Nanobody mutations against an Acinetobacter phage tail assembly protein

The target was a phage tail assembly protein from Acinetobacter, or possibly one domain of it, and the binder was a 112-residue nanobody. All structures and binding outcomes here were predicted by computer, and none was measured in an assay.

Target sequence: MSNEENNLEEFQTPYDYTLIVPLVGSNGETITTINLQEPIISEIEMMAENSKKFGSMKAFKTMLANHTKLDVGTINKMGARDLNGIQKYYDYFLEGPTNTK

Starting nanobody: EVQLVESGGGLVQAGGSLRLSCVASGITIGKRFMAWYRQPPGNERDWVATIPRDLPLYADSVKGRFTVSRDNAKNTLYLQMNSLEPEDTATYYCWDFKYDIWGQGTLVTVSS

A model of the two together, with the target as the first chain:
């Protein structure tokens, strides 16, 4: 008997994530969709190194900027609901499915 | 509240072994993105090992000698340190990425 529904769409790599609140990029362009990607090993190592210097959130945003091809200033305009959705995407690859207490 | 508590440090001769433990409370370790760091005396904190989704990754200076693992039944992250060298002398810290929290550290002293 299957014990798990196979749901790969939301964790495909790369994945086009639709923002709840569009961003305005550094050139004034409206951004409604951003591209997310599975982190590679070197990026995971860099996140660990950057976290000791700048904290985990700045380390994460740096990787996110590289993946989305947006500058960190544009990433910093992101709403909290979108950040939460994006964090869930990356949590799948870094931690796998999680159970909240 | 979320806490990480390291233990298992101590004095050991070069070539020896130690196993460090990091017990979590307030969170379930599961497969969380966690890491070990170390701070040598008078130096900055350096990354040692991380274990994203059970894929252990290591700094070059410890590859082949250190092993990171976890025991979910005990909610504990481990660092097995073998073939210790005096350069491994440091306070070792456990860290959780998502909460960005650190333990208090456990001191490892490797004598020549």
């Amino acid at each position: 008997m299957s014990n798990e529904e196979n749901n790969l769409e939301e964790f495909q790599t790369p994945y086009d994530y639709t923002l709840i609140v569009p961003l305005v990029g550094s050139n004034g362009e409206t951004i409604t969709t951003i591209n997310l990607q599975e982190p590679i090993i070197s990026e995971i190592e860099m996140m660990a190194e950057n976290s000791k210097k700048f904290g985990s959130m700045k380390a994460f945003k740096t990787m996110l900027a590289n993946h989305t091809k947006l500058d960190v200033g544009t990433i910093n305009k992101m709403g909290a609901r979108d950040l939460n959705g994006i964090q869930k995407y990356y949590d799948y690859f870094l931690e796998g499915p999680t159970n909240t207490k | 509240e979320v806490q990480l508590v390291e233990s298992g440090g101590g004095l050991v001769q070069a070539g020896g072994s130690l196993r460090l433990s990091c017990v979590a409370s307030g969170i379930t370790i599961g497969k969380r993105f966690m890491a070990w760091y170390r701070q040598p005396p008078g130096n900055e904190r350096d990354w040692v090992a991380t274990i994203p989704r059970d894929l252990p990754l290591y700094a070059d200076s410890v590859k082949g000698r250190f092993t990171v693992s976890r025991d979910n039944a005990k909610n504990t992250l481990y660092l097995q340190m073998n073939s210790l060298e005096p350069e491994d002398t440091a306070t070792y810290y456990c860290w959780d990425f998502k909460y960005d929290i650190w333990g208090q550290g456990t001191l490892v002293t490797v004598s020549s």

With each chain numbered sequentially, the site comprised two largely helical stretches of the target, I41 to F60 and Q87 to G96. It mixed hydrophobic residues such as I44, M47, A48 and L94 with charged ones such as E45, K52, D91 and E95. The starting nanobody met it with all three CDRs and with framework residues Y37, R45, D46 and W47.

Binding-wise, the G26E variant was predicted to be essentially unchanged. In CDR1, G26 had only grazed the target's K101, and the glutamate found no lasting partner. A salt bridge to that lysine was conceivable, but a residue at the very end of a chain is probably too mobile to offer one. The starting design was kept.

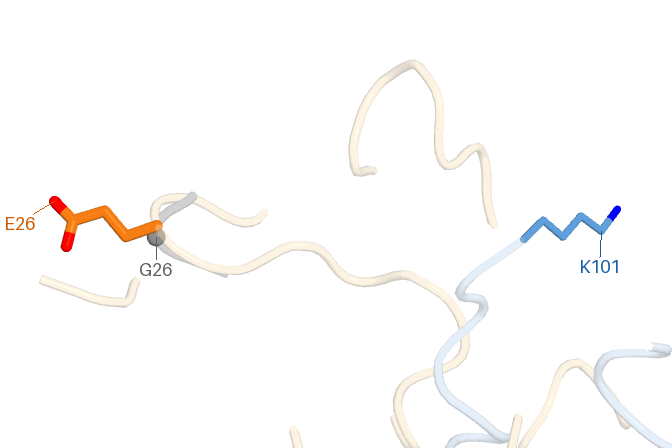
G26E near the target's K101, with the old side chain in gray, the new one in orange and target residues in blue. Here and below, any dashes link polar atoms that lie close in one sampled model; only those that persist from model to model count as bonds in the text.

According to the prediction, G26R+F33I bound worse than the starting design. F33, in CDR1, had rested against the target's I44, L94 and E95, bridging both stretches of the site, whereas the variant could not be placed with confidence. Losing the ring seemed the likelier cause, since position 26 was peripheral, though this pair did not separate the two.

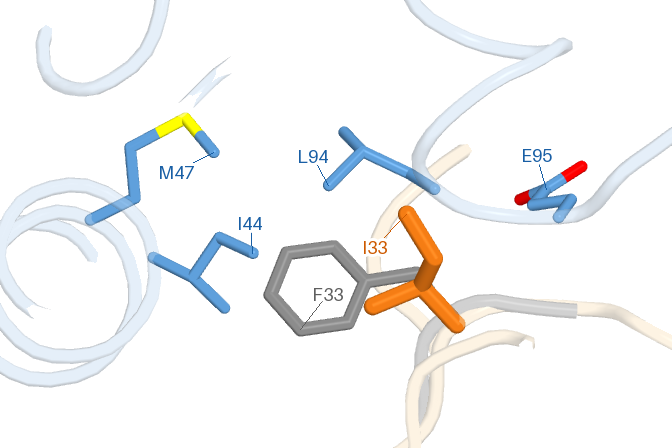
F33I overlaid on the earlier pose, with target residues I44, M47, L94 and E95.

For L57F, predicted affinity fell. This CDR2 leucine had lain against the target's I41 and I44, and with phenylalanine there was no reliable model of the complex. Both side chains are hydrophobic, so I suspect the rigid ring was a poorer fit to the two branched isoleucines.

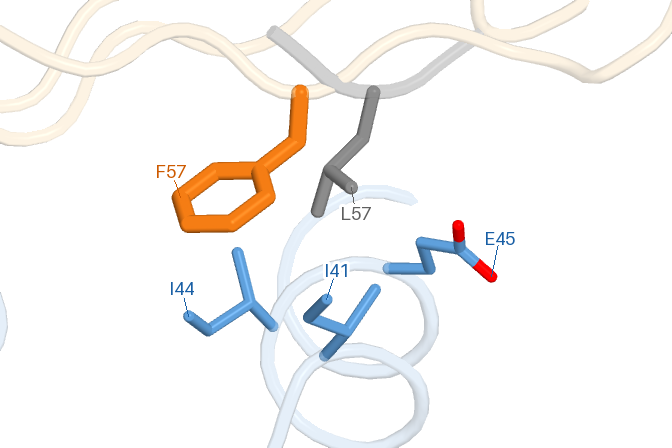
L57F with target residues I41, I44 and E45.

With F97S+D100Y in place, the target was predicted to be engaged less well than by the starting design. In CDR3, F97 had contacted the target's M47, S56 and F60, while its backbone and D100 both hydrogen-bonded to the target's S56. The variant's placement was uncertain. Shrinking a hydrophobic anchor and putting a bulky ring in place of a small acid could each have been responsible.

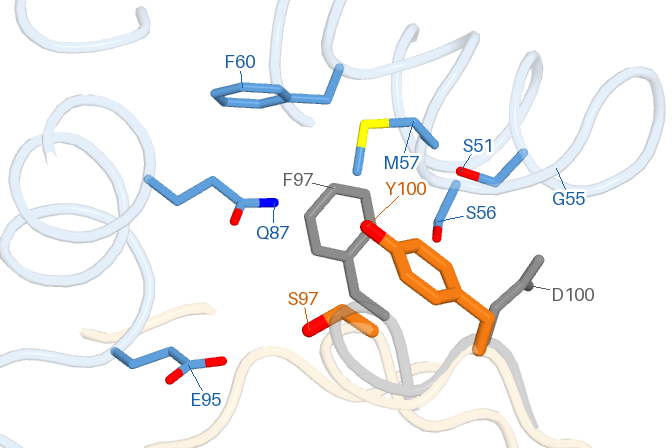
F97S+D100Y overlaid on the earlier pose, with target residues including G55, S56 and F60.

The modeled complex suggested that R53N+K98R tightened binding. In CDR2, R53 had stretched along the target's F93 to G96 and hydrogen-bonded to the backbone of Y92. The shorter asparagine bonded to the target's F93 backbone instead, keeping the main-chain bond to L94 and contact with L94 and E95. In CDR3, R98 preserved the lysine's salt bridge to the target's D91. A less flexible side chain at 53 or the broader guanidinium at 98 may have helped, and both were carried forward in the best design so far.

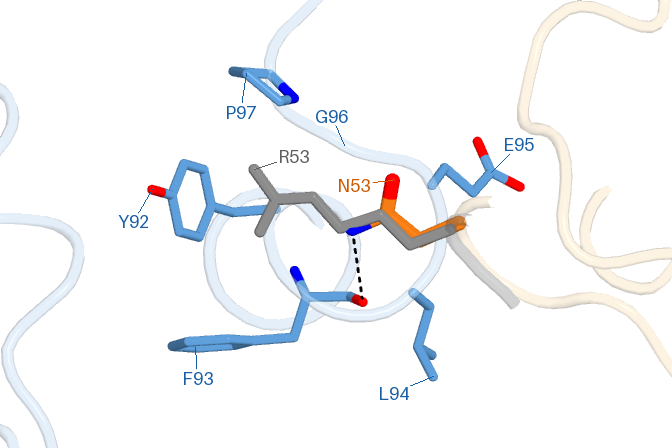
R53N with target residues Y92 to P97.

In terms of predicted binding, K31N+R98K was impaired. The CDR1 lysine had only brushed the target's L94 and E95, whereas N31 hydrogen-bonded to the E95 backbone, and K98 still paired with the target's D91. However, the binder's N53 lost its packing against the target's L94. The new hydrogen bond evidently did not secure a gain, but the loss could not be assigned to either mutation.

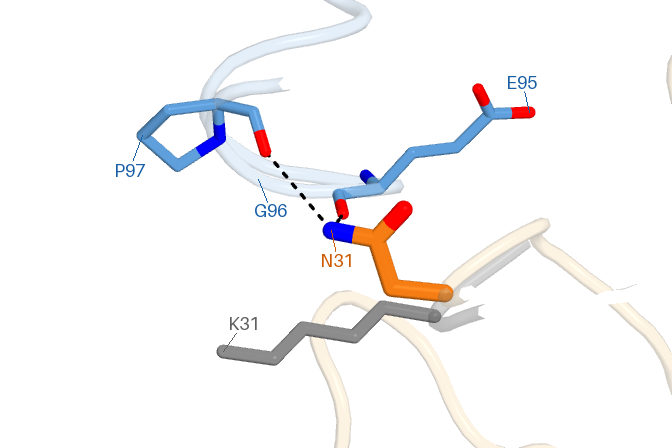
K31N with target residues E95, G96 and P97.

The prediction had K31R+R32Y binding far worse than the best design so far. Both CDR1 residues had made only glancing contact around the target's E95, and the variant had no dependable binding geometry. Such light contacts hardly explained so large a drop. Removing a positive charge near that glutamate, or disturbing the loop that carries F33, might have contributed.

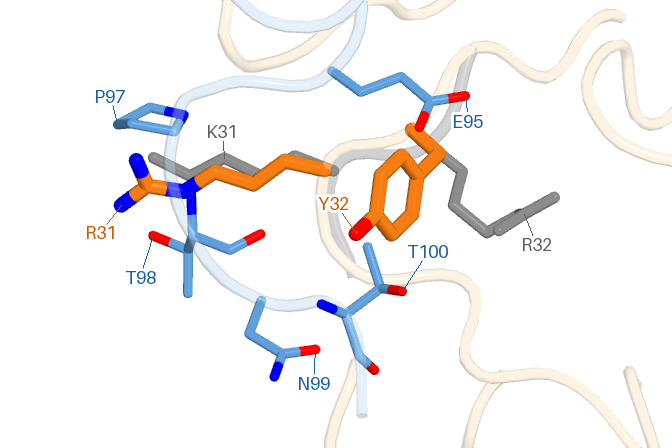
K31R+R32Y overlaid on the earlier pose, with target residues E95 and P97 to T100.

For K31E+Y58R, computed affinity fell steeply. The binder's K31 had been at the margin of the target's L94 and E95, and Y58, in CDR2, at the margin of the target's E45. No convincing complex emerged. A glutamate near E95 could have been repelled, and any attraction between the new arginine and E45 did not rescue the pair.

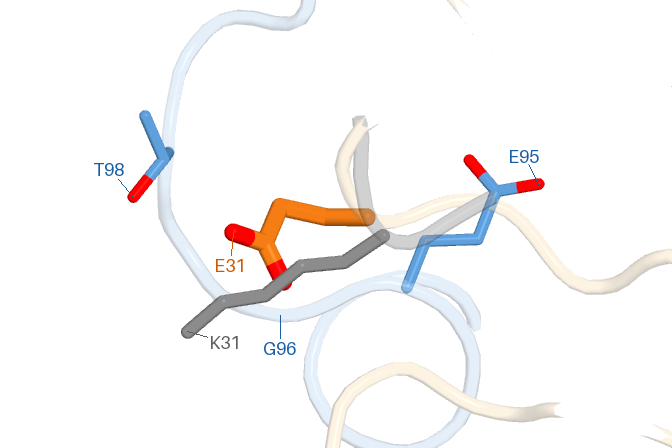
K31E overlaid on the earlier pose, with target residues E95, G96 and T98.

With W95I+D100E, the modeled engagement was far poorer than that of the best design so far. In CDR3, W95 had leaned on the target's S51, and D100 had sat against the target's G55 and S56, bonding to the S56 backbone. The variant could not be docked confidently. Isoleucine lacks the indole's broad face, and glutamate, though still acidic, may have been too long for that close approach.

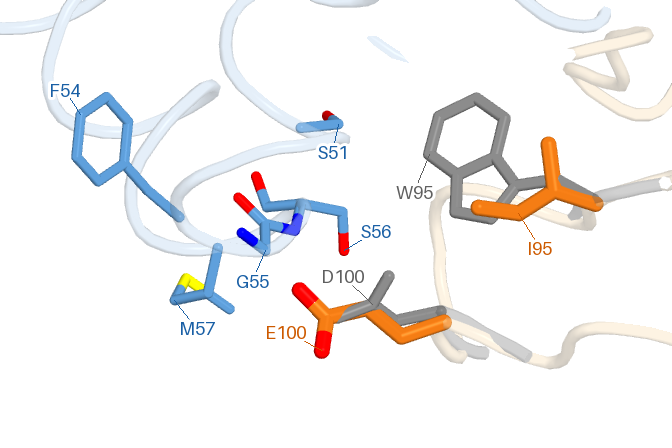
W95I+D100E overlaid on the earlier pose, with target residues S51 and F54 to M57.

The modeling suggested that F33I alone greatly loosened binding. In the best design so far, F33 lay between the target's I44 and L94, and isoleucine left the complex poorly defined. With position 26 untouched, this showed that replacing the ring was sufficient to do damage. Presumably a shorter, beta-branched side chain could not span the two hydrophobic residues.

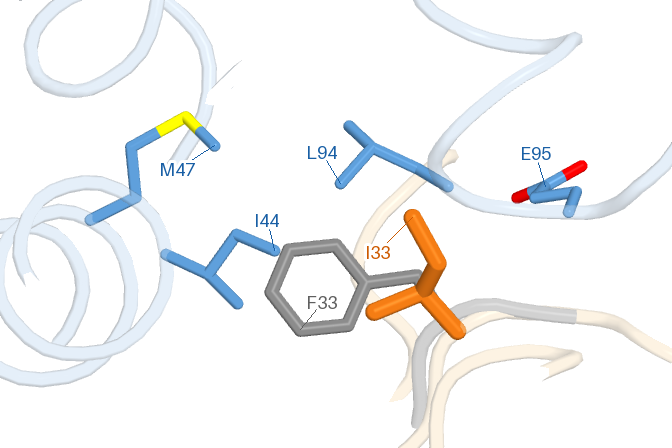
F33I overlaid on the earlier pose, with target residues I44, M47, L94 and E95.

As far as predicted binding went, D100N was severely impaired. The aspartate's contacts with the target's G55 and S56 gave way to an unresolved interface. Asparagine is nearly the same size, which pointed to the chemistry of the carboxylate, a stronger hydrogen-bond acceptor than an amide and plausibly a better partner for the target's backbone here.

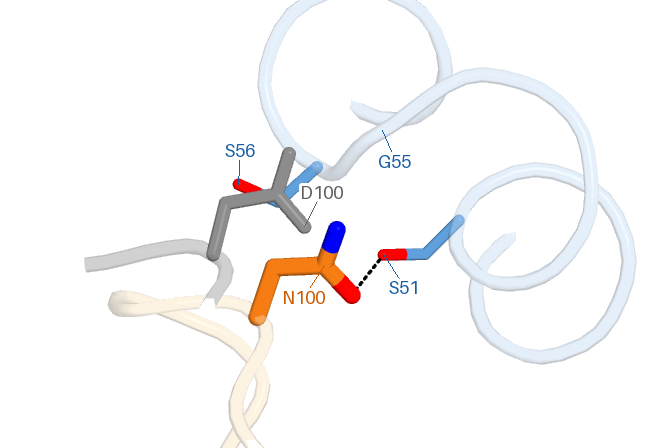
D100N with target residues S51, G55 and S56.

According to the prediction, T50I bound far better than the best design so far. This CDR2 threonine had made no persistent contact, whereas isoleucine reached the target's I44, E45 and A48. Swapping a hydroxyl for a larger hydrocarbon group probably filled a gap against the helix. The binder's R98 also gained contact with the target's Q87. The improvement came even though the binder's L57 lost the target's I44, and the binder's D46 approached the like-charged E49. T50I was carried forward.

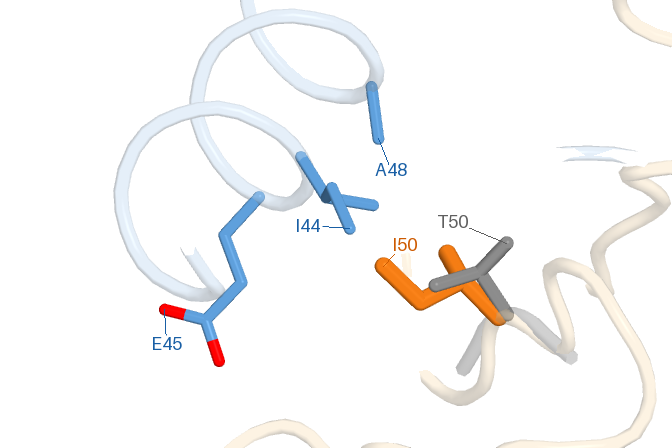
T50I with target residues I44, E45 and A48.

For K31R+F33Y, expected affinity dropped sharply. R31 only skimmed the target from L94 to N99. F33 had contacted the target's I44, and Y33 kept that contact, added L94 and hydrogen-bonded to the I44 backbone. Yet the binder's I50 lost the target's A48, and both P52 and N53 lost the target's L94. Accommodating the hydroxyl may have displaced CDR2, although a contribution from R31 could not be excluded.

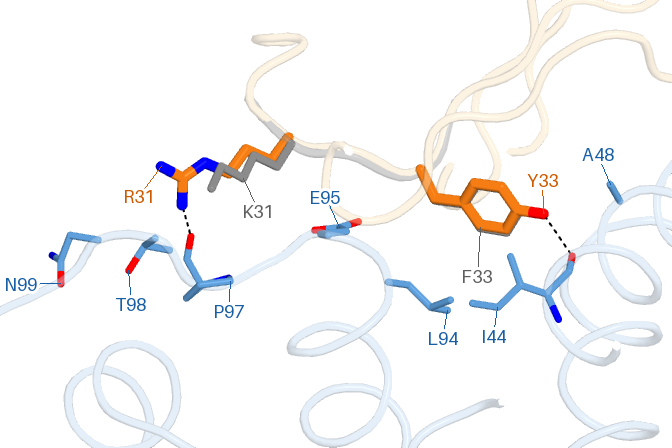
K31R+F33Y with target residues including I44, A48, L94 and E95.

With P52A+P56T in CDR2, the target was predicted to be engaged better than by the best design so far. P52 had contacted the target's I44 and L94, but alanine merely brushed L94, and position 56 had no stable contact before or after. The gains lay elsewhere: the binder's F33 reached the target's M47 and made a backbone hydrogen bond to E95, and L57 regained the target's I44. Meanwhile, the binder's I50 and N53 lost their packing against the target's I44 and L94, respectively. Removing the prolines may have let the loop settle differently, and both mutations were carried forward.

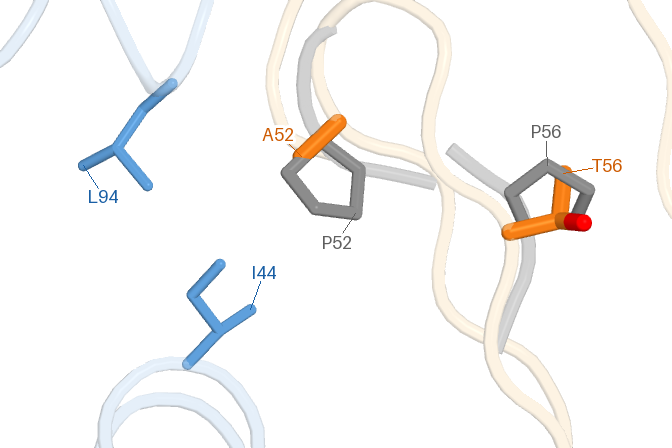
P52A+P56T with target residues I44 and L94.

The computed complex suggested that F33L+L57N weakened binding greatly. F33 by then contacted the target's I44, M47, L94 and E95, while L57 covered the target's I41 and I44. The variant adopted no trustworthy orientation. One mutation removed the ring and the other put a polar amide against two isoleucines, so both probably eroded the same hydrophobic patch.

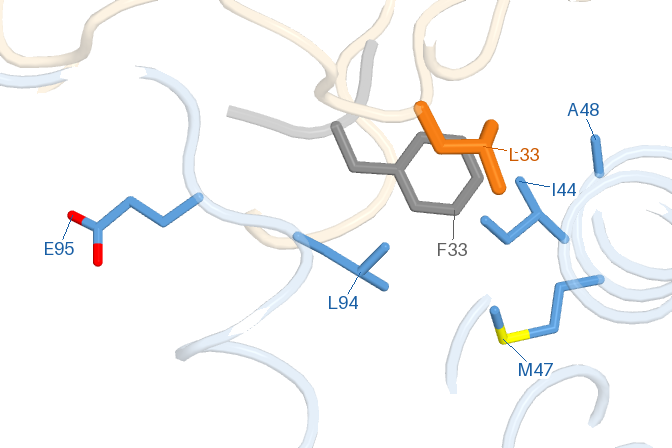
F33L with target residues I44, M47, A48, L94 and E95.

Binding-wise, K31H+W95M was predicted to be impaired. H31 remained as peripheral as the lysine, but M95 only grazed the target's S51 and S56, where tryptophan had sat firmly against S51. The binder's F97 traded the target's M47 and S56 for A48 and S51, and N53 lost its bond to the target's F93, although A52 gained L94. The indole may therefore have helped hold F97 in position.

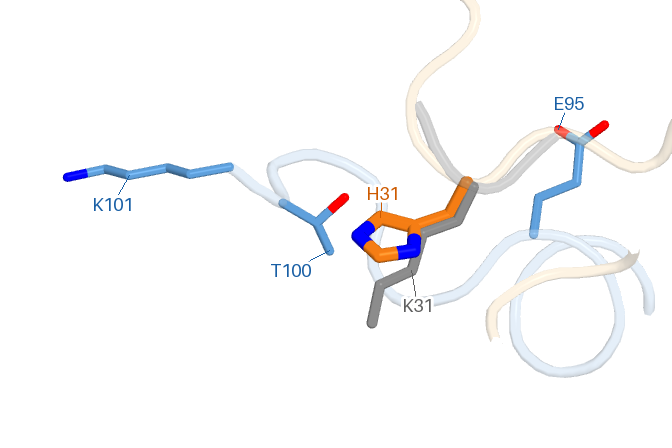
K31H with target residues E95, T100 and K101.

By prediction, W95M+D100S bound worse than the best design so far. Again M95 made only slight contact, and the binder's F97 picked up the target's S51. S100 kept the bond to the target's S56 backbone and added another to that residue, but lost the aspartate's packing against G55 and S56. A small hydroxyl could apparently supply the hydrogen bonding, and the methionine may have accounted for part of the decline.

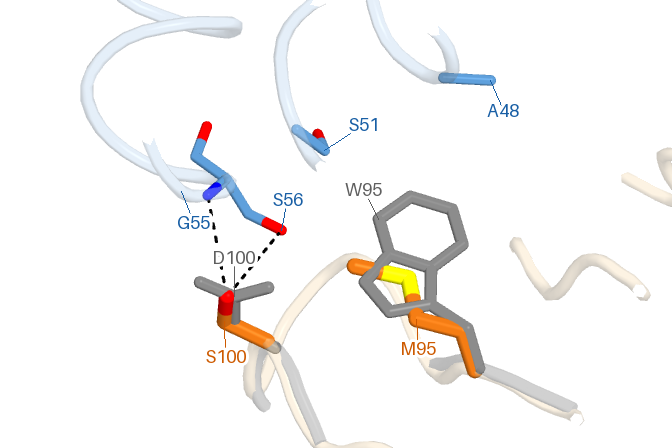
W95M+D100S with target residues A48, S51, G55 and S56.

For F33M+I50T, predicted affinity fell a long way. The pair replaced the ring spanning the target's I44, M47, L94 and E95, along with the isoleucine against the target's E45 and A48, and left no credible binding mode. Reversing the earlier gain at position 50 was probably costly in itself, so the methionine's share remained unknown.

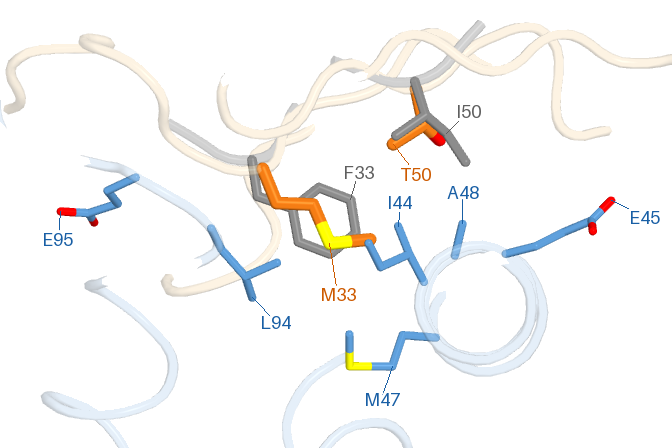
F33M+I50T with target residues I44, E45, M47, A48, L94 and E95.

With F97I+R98H, predicted engagement was far worse than for the best design so far. F97 had nestled against the target's M47, S56 and F60, and R98 had contacted the target's Q87 while pairing with D91. The variant's interface could not be established. Isoleucine offers less surface than phenylalanine, and histidine is shorter than arginine and mostly neutral, so either could have undermined CDR3.

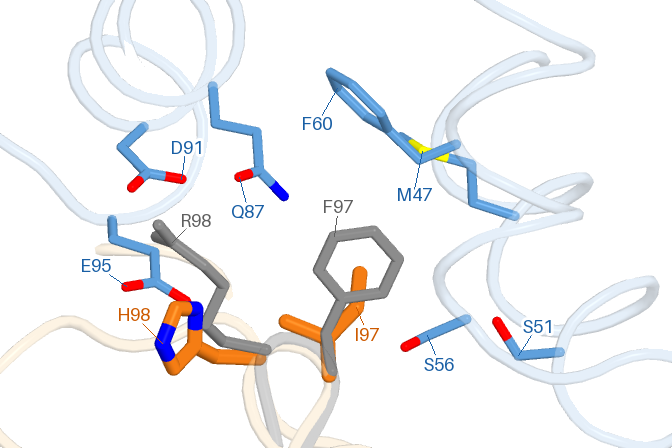
F97I+R98H overlaid on the earlier pose, with target residues including M47, F60, Q87 and D91.

The best design overall carried T50I+P52A+R53N+P56T+K98R. It had a confidently modeled interface and was predicted to bind far better than the starting nanobody.

Final nanobody: EVQLVESGGGLVQAGGSLRLSCVASGITIGKRFMAWYRQPPGNERDWVAIIANDLTLYADSVKGRFTVSRDNAKNTLYLQMNSLEPEDTATYYCWDFRYDIWGQGTLVTVSS

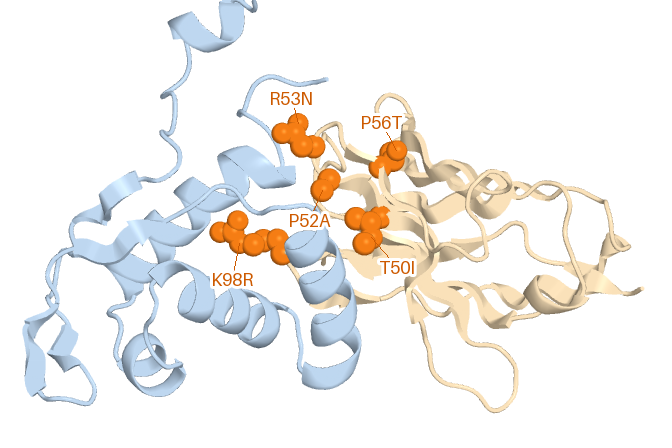
The final complex, with the target in pale blue, the binder in pale orange and side chains that differ from the start as orange spheres.

The predictions favored closely fitted hydrophobic coverage of the target's I41 to A48 helix and nearby L94. On the binder, that meant phenylalanine at 33, isoleucine at 50 and leucine at 57, with T50I the clearest single gain. In CDR3 they favored tryptophan at 95 against the target's S51, phenylalanine at 97 against M47 and F60, a long basic residue at 98 for D91, and aspartate at 100 for the S56 backbone. Asparagine at 53 and the removal of both CDR2 prolines were also favored, though, like the preferences at 95, 97 and 98, only on evidence from paired mutations. Framework residues Y37, R45, D46, W47 and W102 contacted the target around E45, A48 and K52 but were never varied.

The predictions argued against replacing the binder's F33, putting a ring at 57, or treating D100N as a harmless swap. Mutations at the binder's peripheral positions 26 and 31 appeared in no improved variant. Nor was an extra hydrogen bond enough, since the variants that gained one at 31, 33 or 100 while losing packing were all predicted to bind worse.